The target was an anti-sigma factor from Amycolatopsis, possibly a single domain of it.

Target sequence: MVELRLPADRDLLFLARMVAEGLAGTGGFSLDELADLRLAVEEAVSVIALRADDGAEVECVFRRNSRITVTMATSSSAMLPPGPDEVGWHILRALTDSVATWTEPGPDPHGWRLCLEFTKEPRTGGP

Starting minibinder sequence: MEAEELLQFALDGLTDFKVVELNIYKDPDAPLPVTLEPGDSFITLKVENKDGNIVYIFATVKKV

A model of the two together, with the target as the first chain:
């Protein structure tokens, strides 16, 4: 498991893609599946960065076993997560085996913690 | 795979950022903002962005 905490800066948040790809590189993913994982992380970063408050940090958690799980969270003023009608949601569902978004109460009484999680499993189940 | 090497490699690949300082902590008794268990690593990166501002990136790598 890798936990990463960094500014909600789109230029830095591509680091999350590199961590996910590095963890998946020995997990039995085909080249096409790795490309889909990269695009899924890029889309997830876009969803999070668009909604993060100014000066917010993003906490990323990467888990690998037979599959990759990526969880991202940030501070957001939006109470409702992205809906299933949004393009980013459809893209994530197309590239991943599962995706969820939700919000939780933040430490600020008027703030929210926006969360996104997706999973990607290799078709063959690894080496 | 070593998470420290992954993070350093990833940051060296970004042209808009400069790693100014990298520290790796493995000692559970060190005075850190996190609690480590044996086998865990805590990594701090001090990074200069393209505007010349200093930002910090924190990582925790848990074994098992």

All structures and binding effects reported here were predicted by computation, not measured.

## Variant 1

The substitutions p.Val61Trp and p.Lys62Ile altered strand 3 of the starting binder, the first baseline. Val61 had grazed target Met1, while Lys62 had packed against that residue and shared a backbone hydrogen bond with it. When binding was assessed, the variant was predicted to bind less strongly than the baseline and was set aside.

It could not be placed reliably on the target, so contacts offered no explanation. A bulky tryptophan may have crowded the end of the strand, but neither substitution was tested alone.

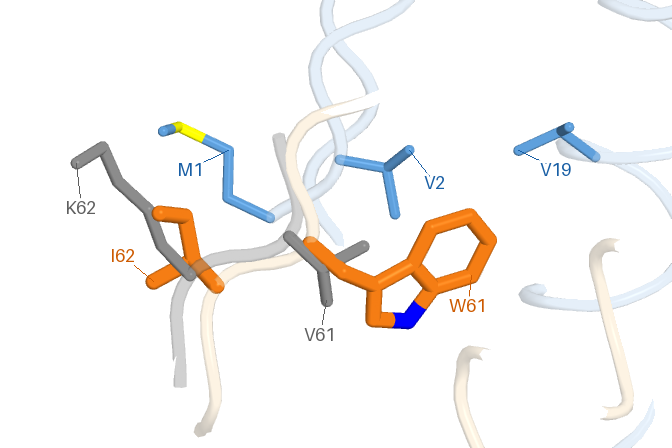
The p.Val61Trp and p.Lys62Ile sites, with old side chains in gray, new ones in orange, and target Met1, Val2 and Val19 in blue. These views use one predicted model apiece and draw its polar contacts as dashes; the description keeps to bonds found in a majority of the models.

## Variant 2

In binder helix 1, p.Phe9Ile replaced a ring that had made no consistent contact with the target. Once it was applied, predicted binding went up, and the variant became the baseline.

Ile9 lay against Met18 and Val19 on the target helix, suggesting that a branched aliphatic side chain fitted this nonpolar surface better than the ring. Elsewhere, binder Met1 reached target Val2, binder Lys50 reached target Asp11, and binder Asp16 no longer sat close to the like charge of that aspartate.

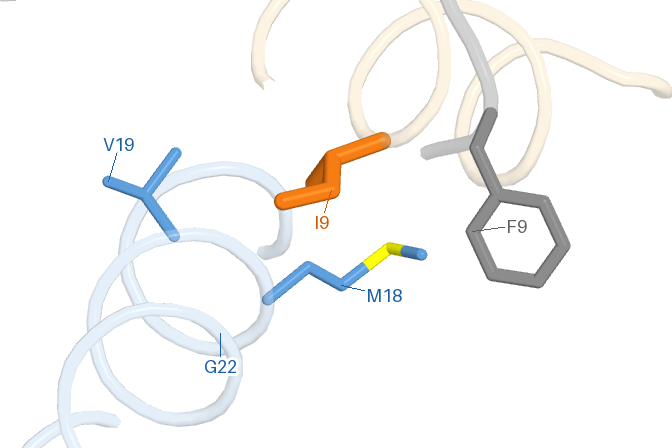
The p.Phe9Ile site with target Met18, Val19 and Gly22.

## Variant 3

This variant combined p.Asp12Ile in helix 1 with p.Lys50His in a loop. Binder Asp12 had brushed target Met18, and binder Lys50 had rested against target Asp11 in a salt bridge. With both substitutions, the modelled binder gripped the target about the same, and the baseline stood.

Ile12 packed against target Met18, and His50 hydrogen-bonded to target Asp11. Added nonpolar contact may have offset the lost salt bridge, or both changes may have mattered little.

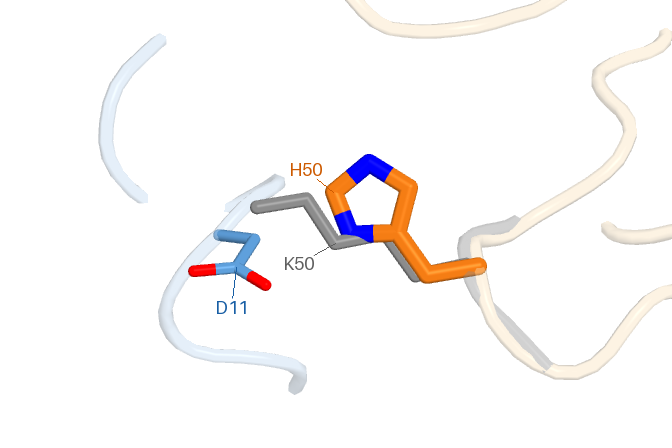
The p.Lys50His site with target Asp11.

## Variant 4

Strand 3 received p.Val55Leu and p.Ile57Ser, at positions that had rested on target Pro7 and Leu6, respectively. The result was a large loss of predicted affinity, and the pair was dropped.

No dependable bound arrangement emerged. Serine probably removed useful hydrophobic bulk beside target Leu6, although the longer leucine could also have fitted poorly.

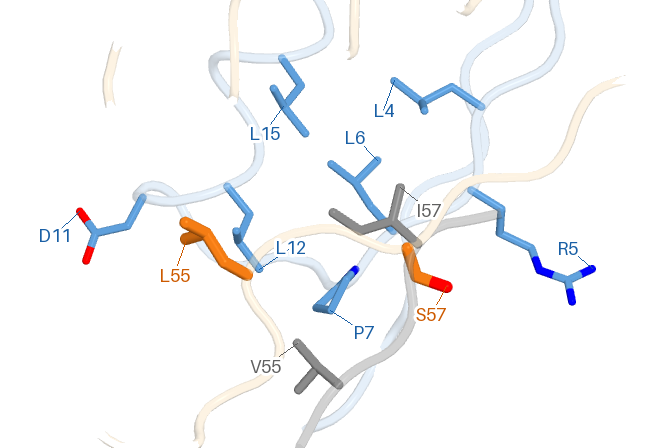
The p.Ile57Ser and p.Val55Leu sites, overlaid on the baseline pose, with target residues including Leu6, Pro7, Leu12 and Leu15.

## Variant 5

Here p.Asp12Arg in helix 1 accompanied p.Ile57Trp in strand 3. Binder Asp12 had only skimmed target Met18, whereas Ile57 had sat against target Leu6. When introduced together, the substitutions severely impaired predicted binding and were not kept.

The binder's placement was uncertain. Taken with variant 4, this suggested that position 57 needed a nonpolar side chain of moderate size, though a second substitution clouded both comparisons.

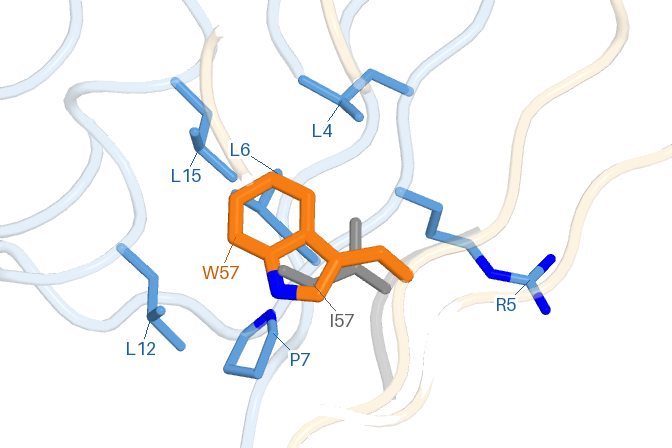
The p.Ile57Trp site, overlaid on the baseline pose, with target residues including Leu4, Leu6, Leu12 and Leu15.

## Variant 6

The substitutions were p.Ala10Val in helix 1 and p.Val64Asn at the binder's C-terminus. The old residues had made marginal contact with target Leu15 and Met1, respectively. On assessment, the variant was predicted to bind more strongly than the baseline, and both substitutions were carried forward.

Val10 still only grazed target Leu15, Asn64 had no persistent partner, and binder Met1 lost its contact with target Val2. These contacts did not explain the gain.

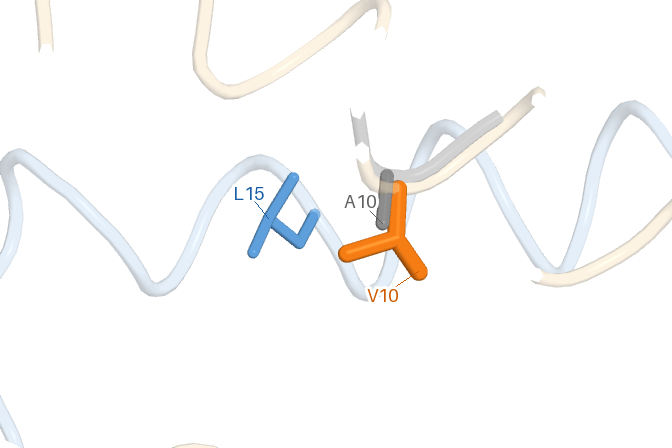
The p.Ala10Val site with target Leu15.

## Variant 7

This variant paired p.Val10Glu in helix 1 with p.Phe58Asn in strand 3. Binder Val10 had lightly touched target Leu15, and Phe58 had lain against target Arg5 while hydrogen-bonding to it through the backbone. With the pair applied, computed binding went down sharply, so the baseline was retained.

The complex could not be modelled with confidence. A carboxylate beside the nonpolar target Leu15 was a plausible cause, since burying a charge is costly, but its effect was not separated from that of Asn58.

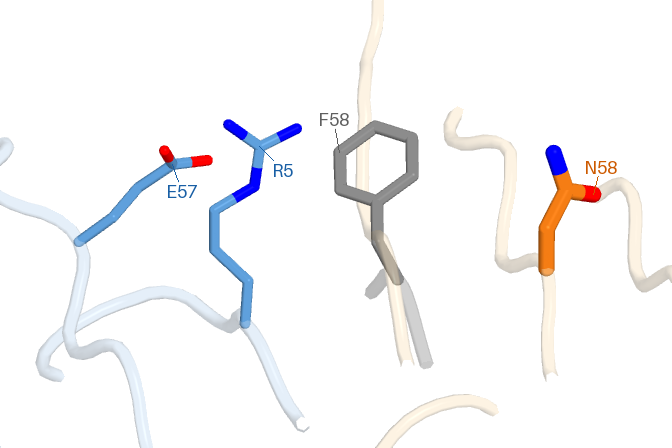
The p.Phe58Asn site, overlaid on the baseline pose, with target Arg5 and Glu57.

## Variant 8

The binder's N-terminus received p.Met1Phe, and strand 3 received p.Ala59His. Binder Met1 had covered target Gly22 and Leu23, while Ala59 had just reached target Glu3 and Leu4. With these changes, the binder was predicted to grip the target far worse, and neither was adopted.

There was no trustworthy pose to inspect. The rigid phenyl ring may have fitted the target helix less well than flexible methionine, or histidine may have been too polar or bulky beside target Leu4.

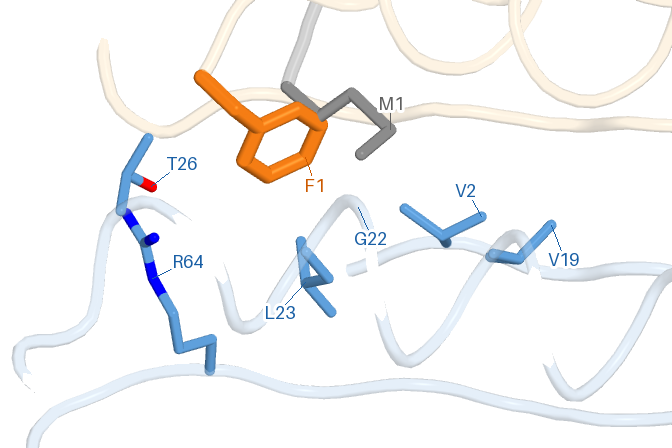
The p.Met1Phe site with target residues including Val19, Gly22, Leu23 and Thr26.

## Variant 9

Here p.Leu14Phe in helix 1 came with p.Val55Ala in strand 3. Binder Leu14 had leaned on target Leu15, and Val55 on target Pro7. The variant gave a loss of predicted affinity and was set aside.

Phe14 contacted target Phe14 and Leu15, but Ala55 only skimmed target Pro7 and Leu12. Binder Val10 settled against target Leu15, while binder Ile9 lost target Val19 and binder Lys50 lost its packing and salt bridge with target Asp11. The new contacts apparently did not repay the looser fit elsewhere, though either substitution could have been responsible.

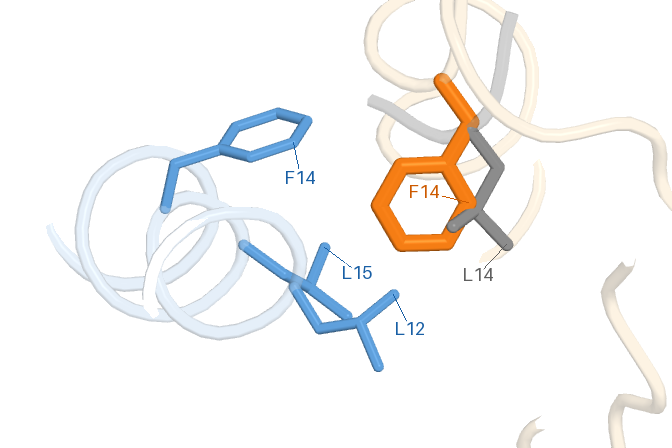
The p.Leu14Phe site with target Leu12, Phe14 and Leu15.

## Variant 10

Neighbors in strand 3 were changed by p.Ile57Val and p.Phe58Asp. Binder Ile57 had contacted target Leu6, and Phe58 had engaged target Arg5 through packing and a backbone hydrogen bond. Introducing the pair had no appreciable effect on predicted binding, and the baseline stayed.

Val57 touched target Leu6 and Leu15, while Asp58 kept only the backbone bond. This suggested that strand pairing mattered more than the ring at position 58, and that valine preserved the nonpolar character of position 57.

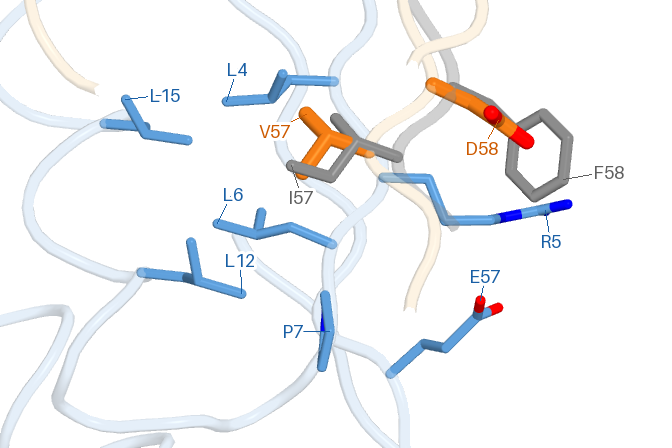
The p.Ile57Val and p.Phe58Asp sites with target residues including Arg5, Leu6 and Leu15.

## Variant 11

The substitutions were p.Met1Ser at the N-terminus and p.Ile9Met in helix 1. Binder Met1 had rested on target Gly22 and Leu23, and Ile9 on target Met18 and Val19. Assessed against the baseline, the variant was expected to bind less strongly and was not kept.

The binder adopted a different pose, with Met9 against target Met18 and Gly22 and Ser1 lacking any stable contact. Losing a nonpolar anchor at the terminus may have allowed the shift, as may the altered shape at position 9.

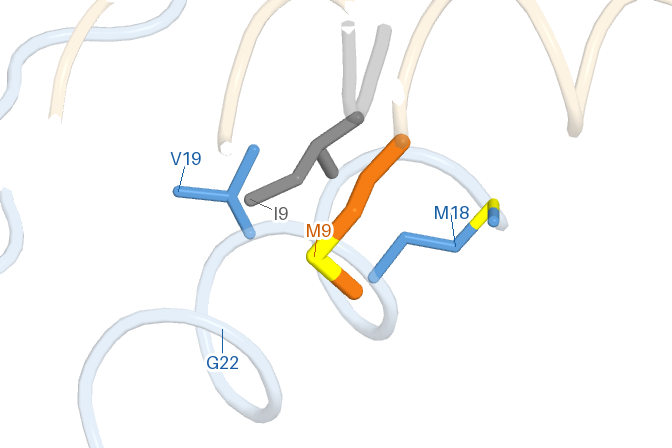
The p.Ile9Met site with target Met18, Val19 and Gly22.

## Variant 12

This variant joined p.Leu6Val in helix 1 to p.Lys50Glu in a loop. Binder Leu6 had spanned target Val2 and Val19, and Lys50 had packed and formed a salt bridge with target Asp11. When both were applied, predicted binding stayed roughly flat, leaving the baseline in place.

Val6 retained only target Val2, Glu50 had no lasting contact, and binder Phe17 lost touch with target Asp11. Tolerance of this charge reversal implied, in line with variant 3, that the salt bridge was dispensable.

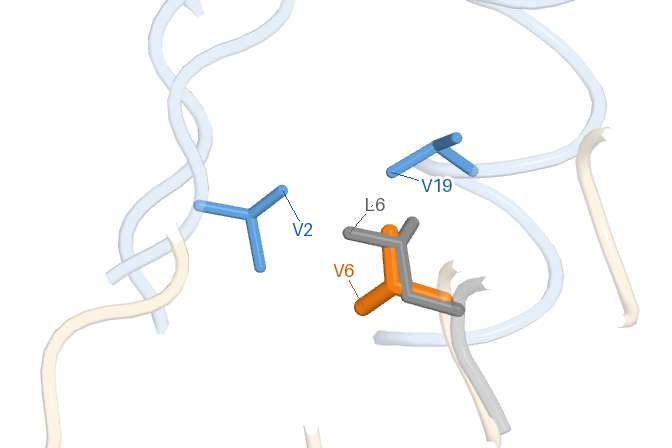
The p.Leu6Val site with target Val2 and Val19.

## Variant 13

Strand 3 received p.Phe58Asp and p.Ala59Ile. Binder Phe58 had held target Arg5 by packing and a backbone hydrogen bond, while Ala59 had brushed target Glu3 and Leu4. With this pair, the modelled binder gripped the target better and became the baseline.

Asp58 preserved the backbone bond, and Ile59 lightly touched target Val2, Glu3 and Leu4. Binder Val10 gained packing against target Leu15, while Ile9 lost target Val19 and Lys50 lost its salt bridge to target Asp11. Isoleucine favors strand geometry and may have steadied the pairing, but its contribution was not isolated.

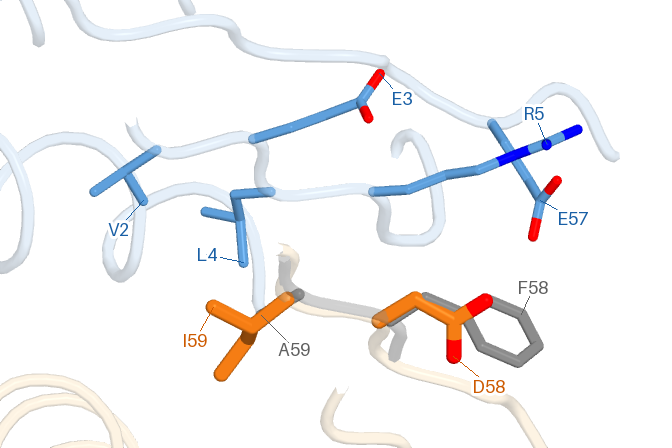
The p.Phe58Asp and p.Ala59Ile sites with target Val2, Glu3, Leu4, Arg5 and Glu57.

## Variant 14

Here p.Gly13Glu in helix 1 accompanied p.Lys62Trp in strand 3. Binder Gly13 had grazed target Phe14, Leu15 and Met18, and Lys62 had made packing and backbone contacts with target Met1. The outcome was a predicted affinity loss, and the pair was dropped.

Glu13 pressed against target Phe14 and Met18. Trp62 kept both interactions with target Met1 and also reached target Glu3. The added contacts may have been chemically mismatched, with an acid on a nonpolar patch and an aromatic ring against an acid.

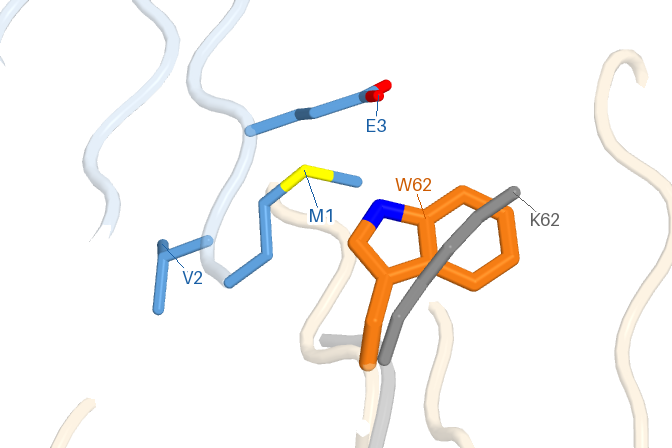
The p.Lys62Trp site with target Met1, Val2 and Glu3.

## Variant 15

This variant combined p.Leu6Val in helix 1 with p.Lys62Arg in strand 3. Binder Leu6 had touched target Val2 and Val19, and Lys62 had lain along target Met1, their backbones hydrogen-bonded. When introduced, the substitutions improved predicted binding, and both entered the baseline.

Arg62 maintained the interactions with target Met1 and added packing and a salt bridge with target Glu3. Val6 contacted only target Val2, while binder Ile9 regained target Val19. The new charge pair was a plausible reason, since p.Leu6Val had brought no gain in variant 12, but neither substitution was tried alone.

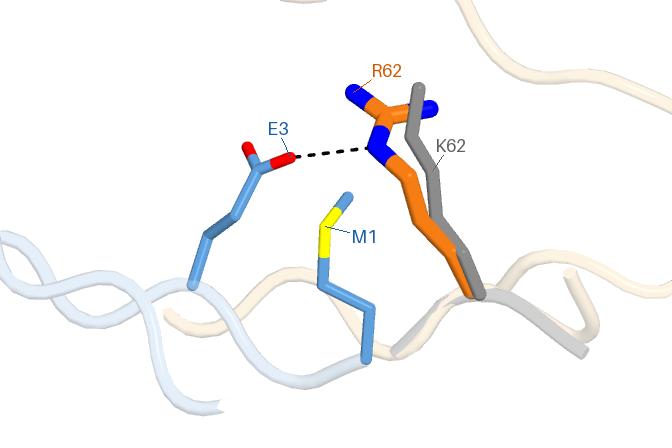
The p.Lys62Arg site with target Met1 and Glu3.

## Variant 16

The substitutions p.Ile57Gln and p.Ile59His both lay in strand 3. Binder Ile57 had rested on target Leu6, and Ile59 had skimmed target Val2, Glu3 and Leu4. When assessed, the variant was predicted to bind far less strongly than the baseline and was discarded.

The pose changed, and neither new residue kept a steady hold on the target. Polar side chains here probably deprived the strand of the nonpolar face that suited target Leu4 and Leu6.

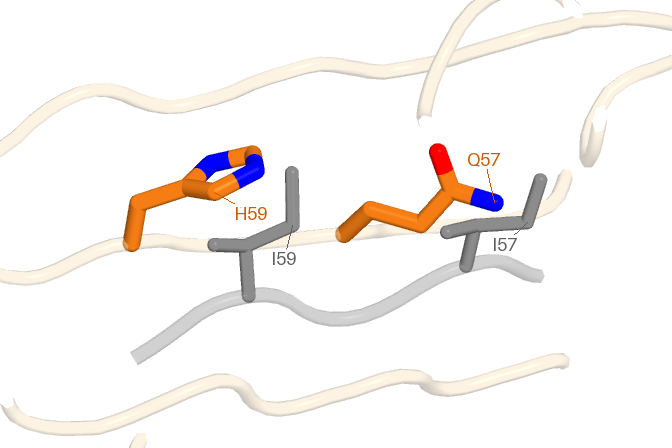
The p.Ile57Gln and p.Ile59His sites, with the baseline binder overlaid on the variant's pose and no target residue near enough to draw.

## Variant 17

In helix 1, p.Val6Ser replaced a side chain that had sat against target Val2. Once it was applied, predicted binding fell steeply, and Val6 was retained.

No reliable complex was obtained. Because leucine and valine had both been accommodated, the position appeared to need hydrophobic bulk, whether to cover the target or to support the binder's own helix packing.

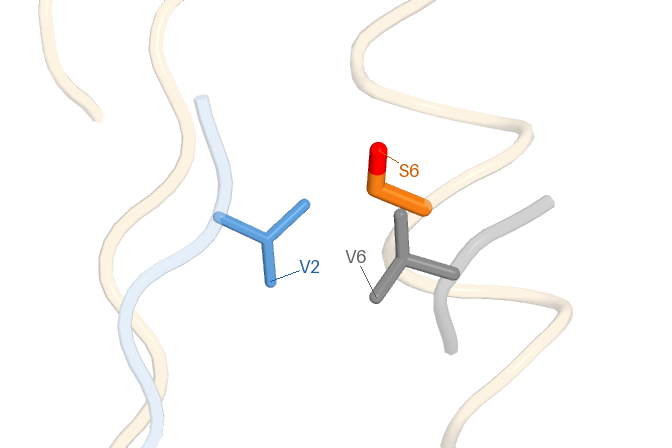
The p.Val6Ser site with target Val2.

## Final design

Variant 15 was the best overall, with predicted binding far better than that of the start. It carried p.Leu6Val, p.Phe9Ile, p.Ala10Val, p.Phe58Asp, p.Ala59Ile, p.Lys62Arg and p.Val64Asn, and its interface was modelled with confidence.

Final sequence: MEAEEVLQIVLDGLTDFKVVELNIYKDPDAPLPVTLEPGDSFITLKVENKDGNIVYIDITVRKN

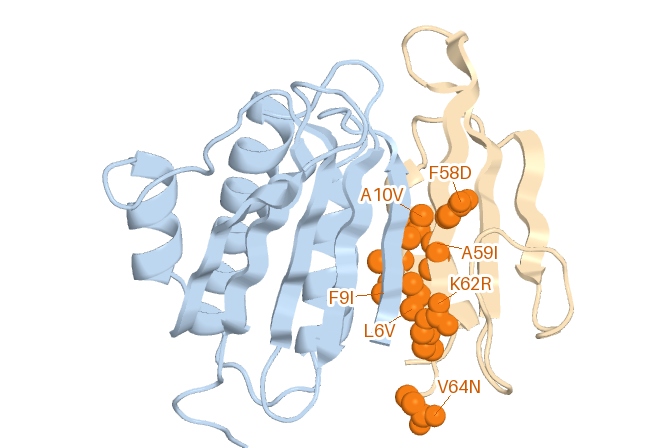
The whole final complex, with the target in pale blue, the binder in pale orange, and side chains that differ from the start as orange spheres.

## What the predictions favored

The predictions favored a nonpolar binder face directed mainly at the target helix. Binder Met1 covered target Gly22 and Leu23, Ile9 met target Met18 and Val19, and Val10 and Leu14 shared target Leu15. Alongside them, binder Val6 touched target Val2, and Phe17 touched target Asp11 and Leu12. Single substitutions supported isoleucine over phenylalanine at position 9 and valine over serine at position 6.

They also favored a paired strand, with backbone hydrogen bonds from binder Asp58, Thr60 and Arg62 to target Arg5, Glu3 and Met1, respectively. Side-chain preferences here came from double substitutions and were less certain: valine at binder position 55, isoleucine or valine at 57, isoleucine at 59, and arginine at 62 to pair with target Glu3. The ring at binder position 58 and the salt bridge from binder Lys50 appeared optional.

The features to avoid, mostly inferred from double substitutions, were polar or charged side chains at binder positions 1, 6, 10, 13, 57 and 59, large aromatic rings at 1, 14, 57, 61 and 62, and a change of size at 55. Predicted binding tended to follow matching shape and chemistry more than added contact alone.